# Nanobody mutations against DNA polymerase III subunit chi

The target was DNA polymerase III subunit chi from Gammaproteobacteria.

Target sequence: MTRVDFYQIESDEDPMLFTCRLIDKVYRKGHQIYIHTQNELDSSTLDDLLWTFRPERFIPHCRYTDKFEAPIKIGCHSEPEEHQDVLVNMANLVPDFFSRFERVAEIVPRSESSRDQARTNFRFYQERGYPLKYHKMPGQ

Starting nanobody, numbered sequentially rather than by an antibody scheme: QLQLVESGGGLVQAGGSMRLSCAASGTSGIIAAGWHRQAPGKQRELVAKISFETTYLDDSVKGRFTISRDNTKNTVYLQMNSLKVEDTAVYYCAATDDADPDELYWGQGTQVTVSS

Predicted starting complex, target first:
């Protein structure tokens, strides 16, 4: 049964950089990851940041439009076939295919609109009986 | 174990072209590689990376530089076109071994000098 973790960002950290750090941590634990972004601009931004946020690190990744597969895949508007381990949701809505994954990570940026949407998504999972954990990521 | 040797550096006039090579030995293959550069008095900065079939180029070189790989020769290339004086630096190759993908190896660097 899919497990869901919410990561509420409490600091001024850029949500994209936070997500890169999470991806790196999860990848180092041996997981395959699909990141679902809101739009193509966000996919491109995350792609560039995965190349650059740790210049000495190689984080093998691809886009859903690439002709090859990597342990980490970034997409929007599409459903992956090869990735079933970890879904990182950076989009507003819960993607229809979330239940194919063993784990879902919901990223909650600091803005009021993002937190309102996260409350809706949290209720969506809760009403359907998915195991939920909530993580307040310290800031200041 | 993995050893990287850069070559192809030297002196070139602004607007010119140069190709750097990074040959790997002591491995059956390179999973991922990149080029960094360090100008005098500055910190080392990322220029380009290649991983699987995708590439990254820093904005300062995008459209002018290309990174590529020849797996049969275990070699990574940096093609540098339309060179500018600000591209003057020591260029370092970095790569990972497919046997030890978490371990990063560095070359000794090759000097690129762009004269006006």
């Amino acid at each position: 049964m899919t497990r869901v973790d919410f990561y509420q960002i409490e600091s001024d950290e850029d949500p994209m950089l936070f997500t890169c750090r999470l991806i790196d941590k999860v990848y180092r634990k041996g997981h395959q990851i699909y990141i679902h972004t809101q739009n193509e601009l966000d996919s491109s931004t995350l792609d560039d940041l995965l190349w650059t946020f740790r210049p000495e690190r190689f984080i093998p990744h691809c886009r859903y439009t690439d002709k090859f597969e990597a342990p980490i895949k970034i997409g929007c508007h599409s459903e992956p076939e090869e990735h079933q381990d970890v879904l990182v949701n950076m989009a507003n809505l819960v993607p229809d295919f979330f239940s194919r994954f063993e784990r879902v990570a919901e990223i909650v940026p600091r803005s009021e609109s993002s937190r309102d949407q996260a409350r809706t998504n949290f209720r969506f999972y809760q009403e359907r009986g998915y195991p939920l954990k909530y993580h307040k990521m310290p800031g200041q | 174990q993995l050893q990287l040797v850069e070559s192809g550096g030297g002196l070139v006039q602004a607007g010119g072209s140069m190709r750097l090579s990074c040959a790997a030995s002591g491995t059956s293959g390179i999973i991922a590689a990149g080029w960094h550069r360090q100008a005098p008095g500055k910190q080392r900065e990322l220029v380009a990376k290649i991983s699987f079939e995708t590439t990254y180029l820093d904005d300062s070189v995008k459209g002018r530089f290309t990174i590529s790989r020849d797996n049969t020769k275990n070699t990574v290339y940096l093609q540098m076109n339309s060179l500018k004086v600000e591209d003057t630096a020591v260029y370092y190759c970095a790569a990972t071994d497919d046997a030890d993908p978490d371990e990063l190896y560095w070359g000794q660097g090759t000097q690129v000098t762009v004269s006006s």

All structures and binding effects described here were predicted by computation, not measured in a laboratory.

## Trial 1: p.Ala32Thr

The p.Ala32Thr variant was predicted to bind worse than the starting nanobody. Ala32, in the binder's CDR1 loop, had rested its methyl group against target Phe58. Threonine's branched, polar side chain may have crowded that ring, although the variant could not be placed reliably on the target. The starting sequence remained the working design.

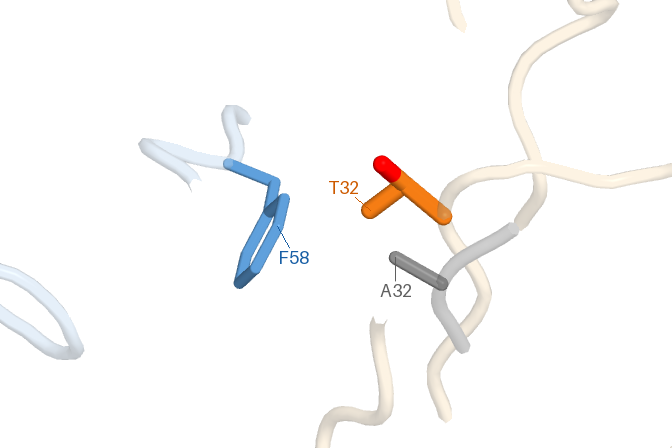
Binder mutation p.Ala32Thr beside target Phe58, with the old side chain gray, the new one orange and target residues blue. The close-ups each come from a single predicted structure, whose polar contacts are dashed; the text goes by what most predictions agree on, which may be fewer bonds.

## Trial 2: p.Phe52Trp + p.Leu104Arg

When p.Phe52Trp + p.Leu104Arg was introduced, the modelled complex was weaker. Binder Phe52 in CDR2 had packed against target Pro60, Phe68 and Pro71, and binder Leu104 in CDR3 against target Glu56 and Phe58. Either the larger ring or the new charge could have disturbed this packing, but the variant's geometry was uncertain. Neither mutation was kept.

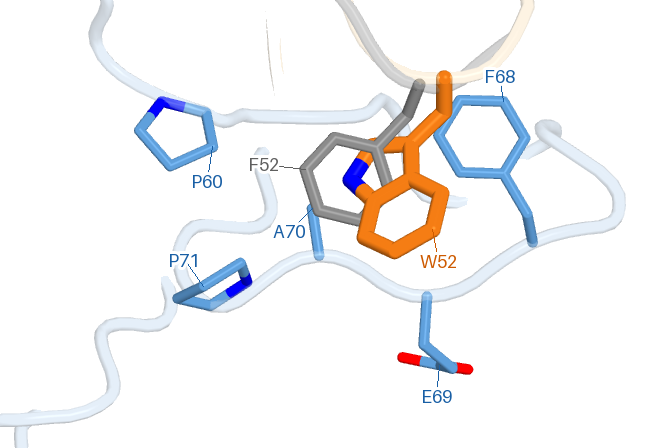
Binder p.Phe52Trp with target Pro60, Phe68 and Pro71.

## Trial 3: p.Lys49Ile

Predicted affinity after p.Lys49Ile stood below that of the working design. Binder Lys49 in CDR2 had hydrogen-bonded to the backbone of target Trp51, Pro55 and Arg57, while lying against target Trp51, Pro55 and Phe58. No dependable arrangement emerged for the variant, but an isoleucine side chain cannot donate hydrogen bonds, which probably explained the loss. Lysine stayed.

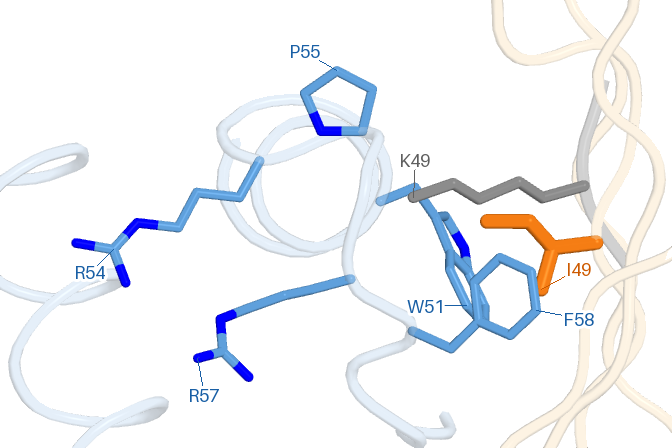
Binder p.Lys49Ile among target Trp51, Pro55, Arg57 and Phe58.

## Trial 4: p.Glu53Thr + p.Thr54Ser

The pair p.Glu53Thr + p.Thr54Ser weakened computed affinity. Both original CDR2 residues had touched target Phe68, and binder Thr54 had also met target Trp51. Even polar side chains can lay their carbon atoms against aromatic rings, so shortening them may have removed useful packing. The new contacts were unresolved, neither mutation could be blamed individually, and both were dropped.

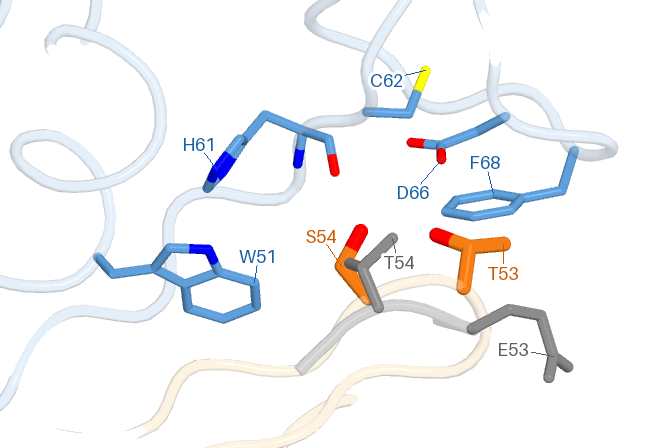
Binder p.Glu53Thr + p.Thr54Ser, overlaid on the earlier pose, near target Trp51 and Phe68.

## Trial 5: p.Tyr56Leu

In the presence of p.Tyr56Leu, predicted binding appeared diminished. Binder Tyr56 in CDR2 had lain against Trp51 and Thr52 in a target helix. Leucine is hydrophobic but lacks tyrosine's reach and flat face, and perhaps covered this patch less well, though its placement was unclear. The working design kept tyrosine.

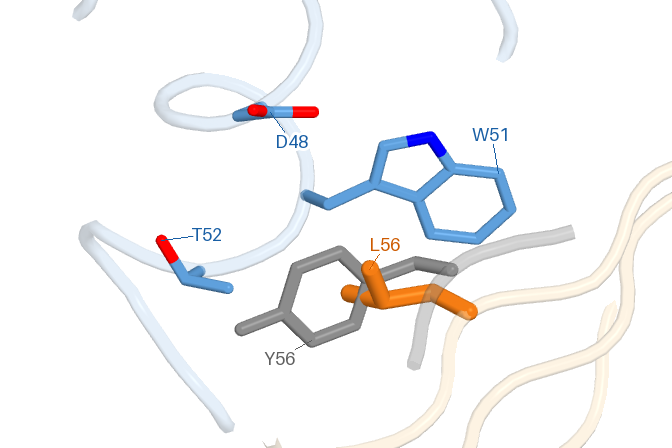
Binder p.Tyr56Leu beside target Asp48, Trp51 and Thr52.

## Trial 6: p.Thr55Met

The p.Thr55Met variant was expected to bind about as well as the working design. Binder Thr55 in CDR2 had only grazed target Trp51, and the longer methionine did the same. Extra hydrophobic surface apparently offered little where it found nothing more to cover. The mutation was not carried forward.

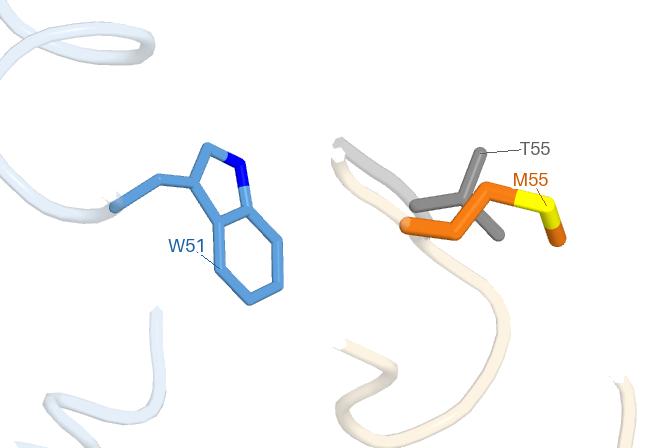
Binder p.Thr55Met near target Trp51.

## Trial 7: p.Gly34Glu

With p.Gly34Glu introduced, the predicted complex was weaker. Binder Gly34 in CDR1 had made only glancing contact with target Phe58. The variant had no trustworthy binding geometry, but glutamate may have forced bulk and a poorly solvated charge against the nonpolar ring. Glycine was retained.

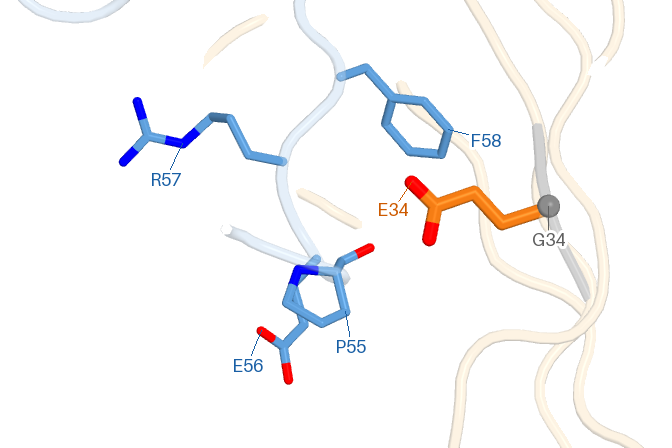
Binder p.Gly34Glu, overlaid on the earlier pose, beside target Pro55 through Phe58.

## Trial 8: p.Ala32Tyr + p.Gly34Trp

Computed affinity after p.Ala32Tyr + p.Gly34Trp fell below that of the working design. Binder Ala32 had packed against target Phe58, which binder Gly34 merely brushed. Aromatic rings can pair favorably, but they need room, and these CDR1 positions may have offered too little. Without a reliable model of the variant, crowding remained an inference. Both mutations were discarded.

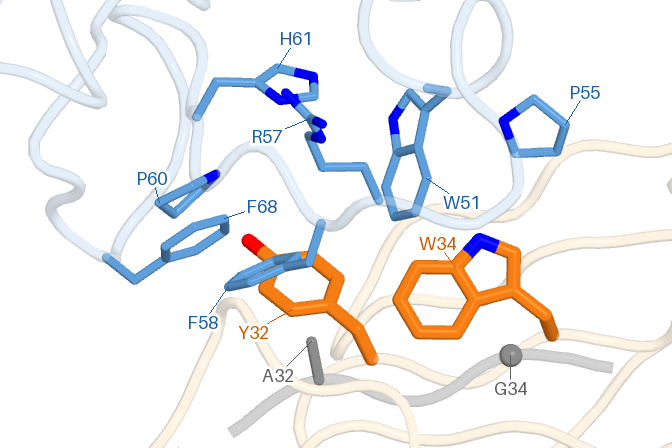
Binder p.Ala32Tyr + p.Gly34Trp with target Trp51, Phe58 and Pro60.

## Trial 9: p.Ala32Leu + p.Tyr56Leu

The combination p.Ala32Leu + p.Tyr56Leu lowered predicted affinity. It enlarged the binder side chain facing target Phe58 and removed the ring covering target Trp51 and Thr52, leaving the interface uncertain. Because p.Tyr56Leu had already been unfavorable alone, the result showed only that leucine at binder position 32 did not rescue it. Neither was adopted.

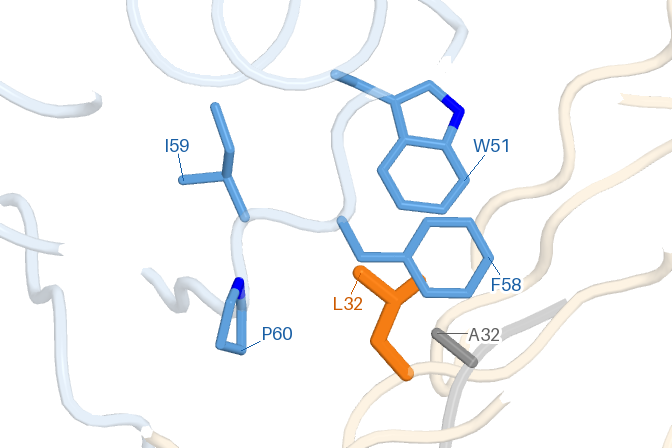
Binder p.Ala32Leu near target Trp51, Phe58, Ile59 and Pro60.

## Trial 10: p.Ala32Phe + p.Tyr56Gln

With p.Ala32Phe + p.Tyr56Gln present, modelled binding appeared reduced. Phenylalanine may have been too large for alanine's place against target Phe58, while flexible, polar glutamine may have substituted poorly for the ring against target Trp51 and Thr52. The variant could not be positioned with confidence, and the two effects could not be separated. The working design was unchanged.

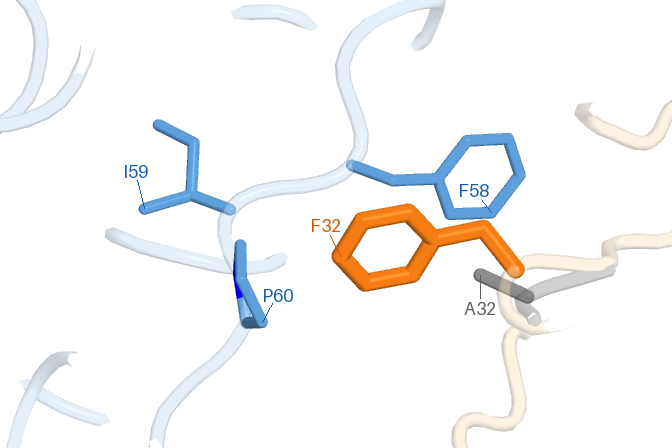
Binder p.Ala32Phe, overlaid on the earlier pose, beside target Phe58, Ile59 and Pro60.

## Trial 11: p.Leu104Tyr

The p.Leu104Tyr variant was predicted to bind the target better. In CDR3, leucine had contacted target Glu56 and Phe58, whereas tyrosine packed only against Glu56. Packing was also lost between binder Lys49 and target Pro55, binder Phe52 and target Pro60, and binder Glu53 and target Phe68. The contacts therefore did not explain the gain. This variant became the working design.

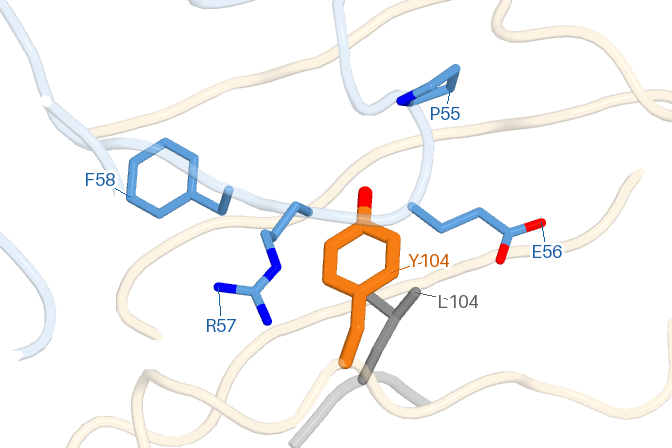
Binder p.Leu104Tyr beside target Pro55 through Phe58.

## Trial 12: p.Lys49Glu

When p.Lys49Glu was introduced, the computed complex was far weaker. Binder Lys49 had still leaned on target Trp51 and bonded to the backbone of target Trp51, Pro55 and Arg57. Backbone carbonyl oxygens suit lysine's positive ammonium group, whereas glutamate's carboxylate offers them no donor and tends to repel them. Although the new arrangement was unresolved, this result and p.Lys49Ile both suggested that those bonds mattered. Lysine was kept.

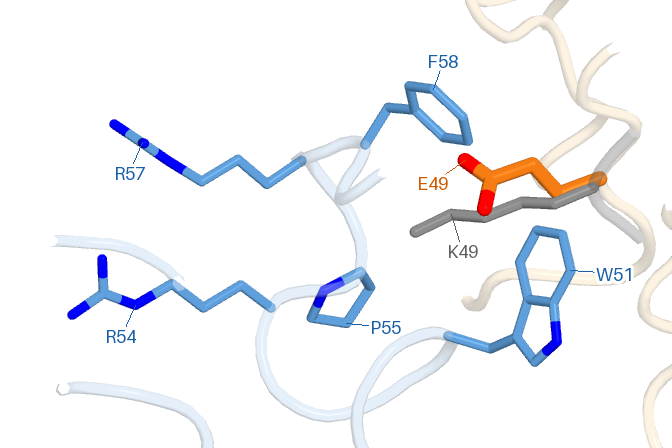
Binder p.Lys49Glu, overlaid on the earlier pose, among target Trp51, Pro55 and Arg57.

## Trial 13: p.Ile31Val

Predicted affinity after p.Ile31Val stood roughly level with that of the working design. Valine, one carbon smaller, preserved this CDR1 position's contact with target Phe58, so the two branched hydrophobic residues seemed interchangeable here. Binder Glu53 regained contact with target Phe68, without evident benefit. The working design retained isoleucine.

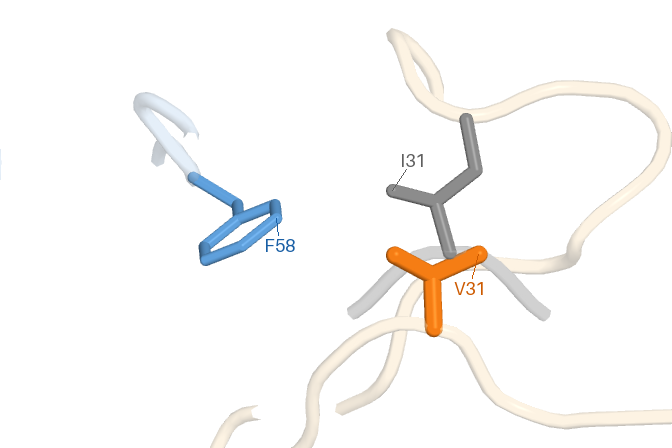
Binder p.Ile31Val next to target Phe58.

## Trial 14: p.Tyr104Arg

The mutation p.Tyr104Arg greatly weakened predicted affinity. Binder Tyr104 had rested against target Glu56, so arginine might have seemed a natural salt-bridge partner, yet no credible bound arrangement emerged. Its long, charged side chain may have been costly to bury against a target loop that also held Arg57 and Phe58. The result agreed with trial 2, this time with arginine tested alone. Tyrosine stayed.

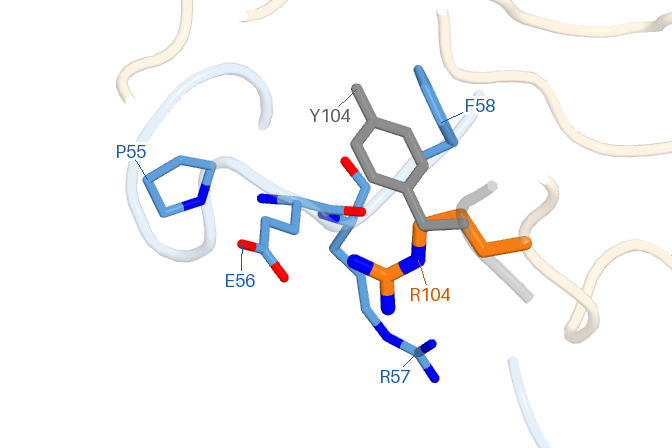
Binder p.Tyr104Arg near target Glu56, Arg57 and Phe58.

## Trial 15: p.Ser51Tyr

In the presence of p.Ser51Tyr, predicted binding appeared greatly enhanced. Binder Ser51 in CDR2 had reached only target Trp51 and Phe58. Tyrosine kept those contacts and extended to target Pro60, His61, Phe68 and Ala70. Its ring probably filled a largely nonpolar space that serine had left open. Elsewhere, binder framework residue His36 gained contact with target Glu56, and binder Glu53 with target Phe68. The mutation joined p.Leu104Tyr in the working design.

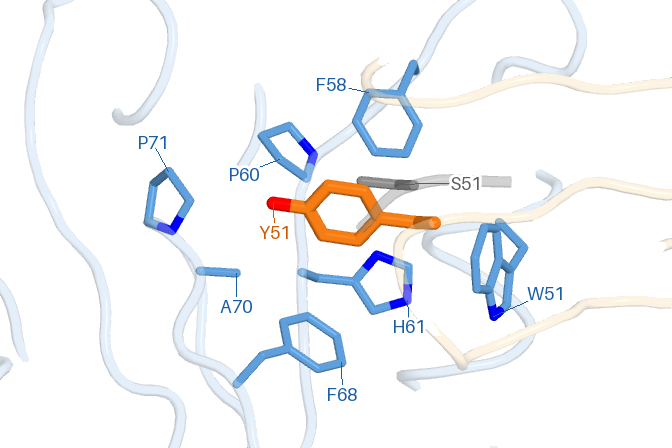
Binder p.Ser51Tyr among target Trp51, Phe58, Pro60, His61, Phe68 and Ala70.

## Trial 16: p.Ile31Tyr + p.Tyr104Thr

The p.Ile31Tyr + p.Tyr104Thr variant was predicted to bind better than the working design. Binder Ile31 had by then only skimmed target Phe58, and its replacement packed against target Pro60. Binder Tyr104 had been lying against target Glu56 and Phe58. Threonine kept the Phe58 contact and hydrogen-bonded to the Glu56 backbone, a pairing suited to a residue with both methyl and hydroxyl groups.

Binder Lys49, Ala94 and Thr96 also gained packing against target Phe58, perhaps because the smaller threonine let that loop settle closer. Contacts lapsed between binder Leu46 and target Pro55, binder Tyr51 and target Phe58, and binder Glu53 and target Phe68. Neither mutation could be credited alone, and both were kept.

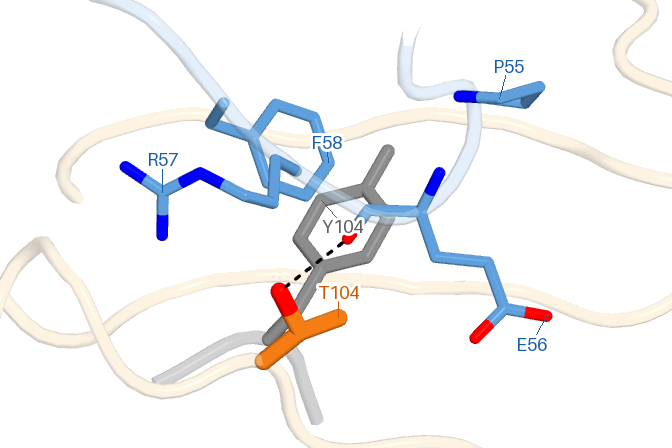
Binder p.Tyr104Thr beside target Pro55 through Phe58.

## The resulting design and the target's preferences

The best design overall carried p.Ile31Tyr + p.Ser51Tyr + p.Leu104Thr relative to the start. It was predicted to bind far better than the starting nanobody, with a confidently modelled interface.

Final sequence: QLQLVESGGGLVQAGGSMRLSCAASGTSGIYAAGWHRQAPGKQRELVAKIYFETTYLDDSVKGRFTISRDNTKNTVYLQMNSLKVEDTAVYYCAATDDADPDETYWGQGTQVTVSS

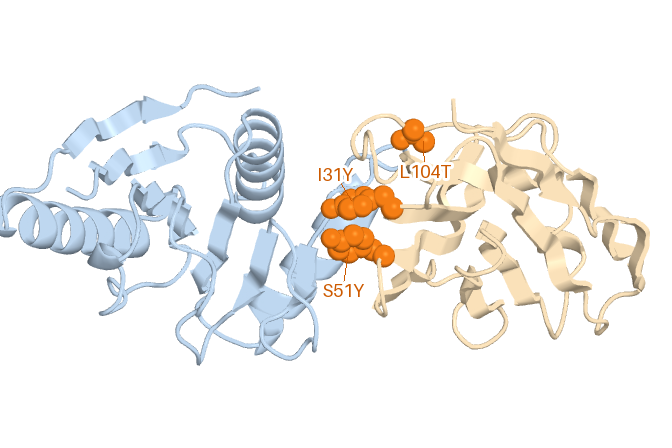
The whole final complex, with the target pale blue, the binder pale orange and side chains that differ from the start as orange spheres.

The predictions favored aromatic cover for the target's nonpolar surface. Most clearly, they favored binder Tyr51 against target Trp51, Pro60, Phe68 and Ala70. Around it, binder Tyr56 covered target Trp51 and Thr52, binder Phe52 and Thr54 met target Phe68, and binder Tyr31 met target Pro60. Target Phe58 seemed to suit compact neighbors, including binder Ala32, Ala94 and Thr96.

They also favored hydrogen bonds to the target backbone, from binder Lys49 to target Trp51, Pro55 and Arg57, and possibly from binder Thr104 to target Glu56, although that threonine was tested only alongside Tyr31. Binder Asp102 bonded to target Tyr27 but was never varied.

On the binder, the predictions argued against replacing Lys49, losing the ring at position 56, putting arginine at 104, or enlarging Ala32 or Gly34, though the bulkiest replacements at those two positions were tried only in combination.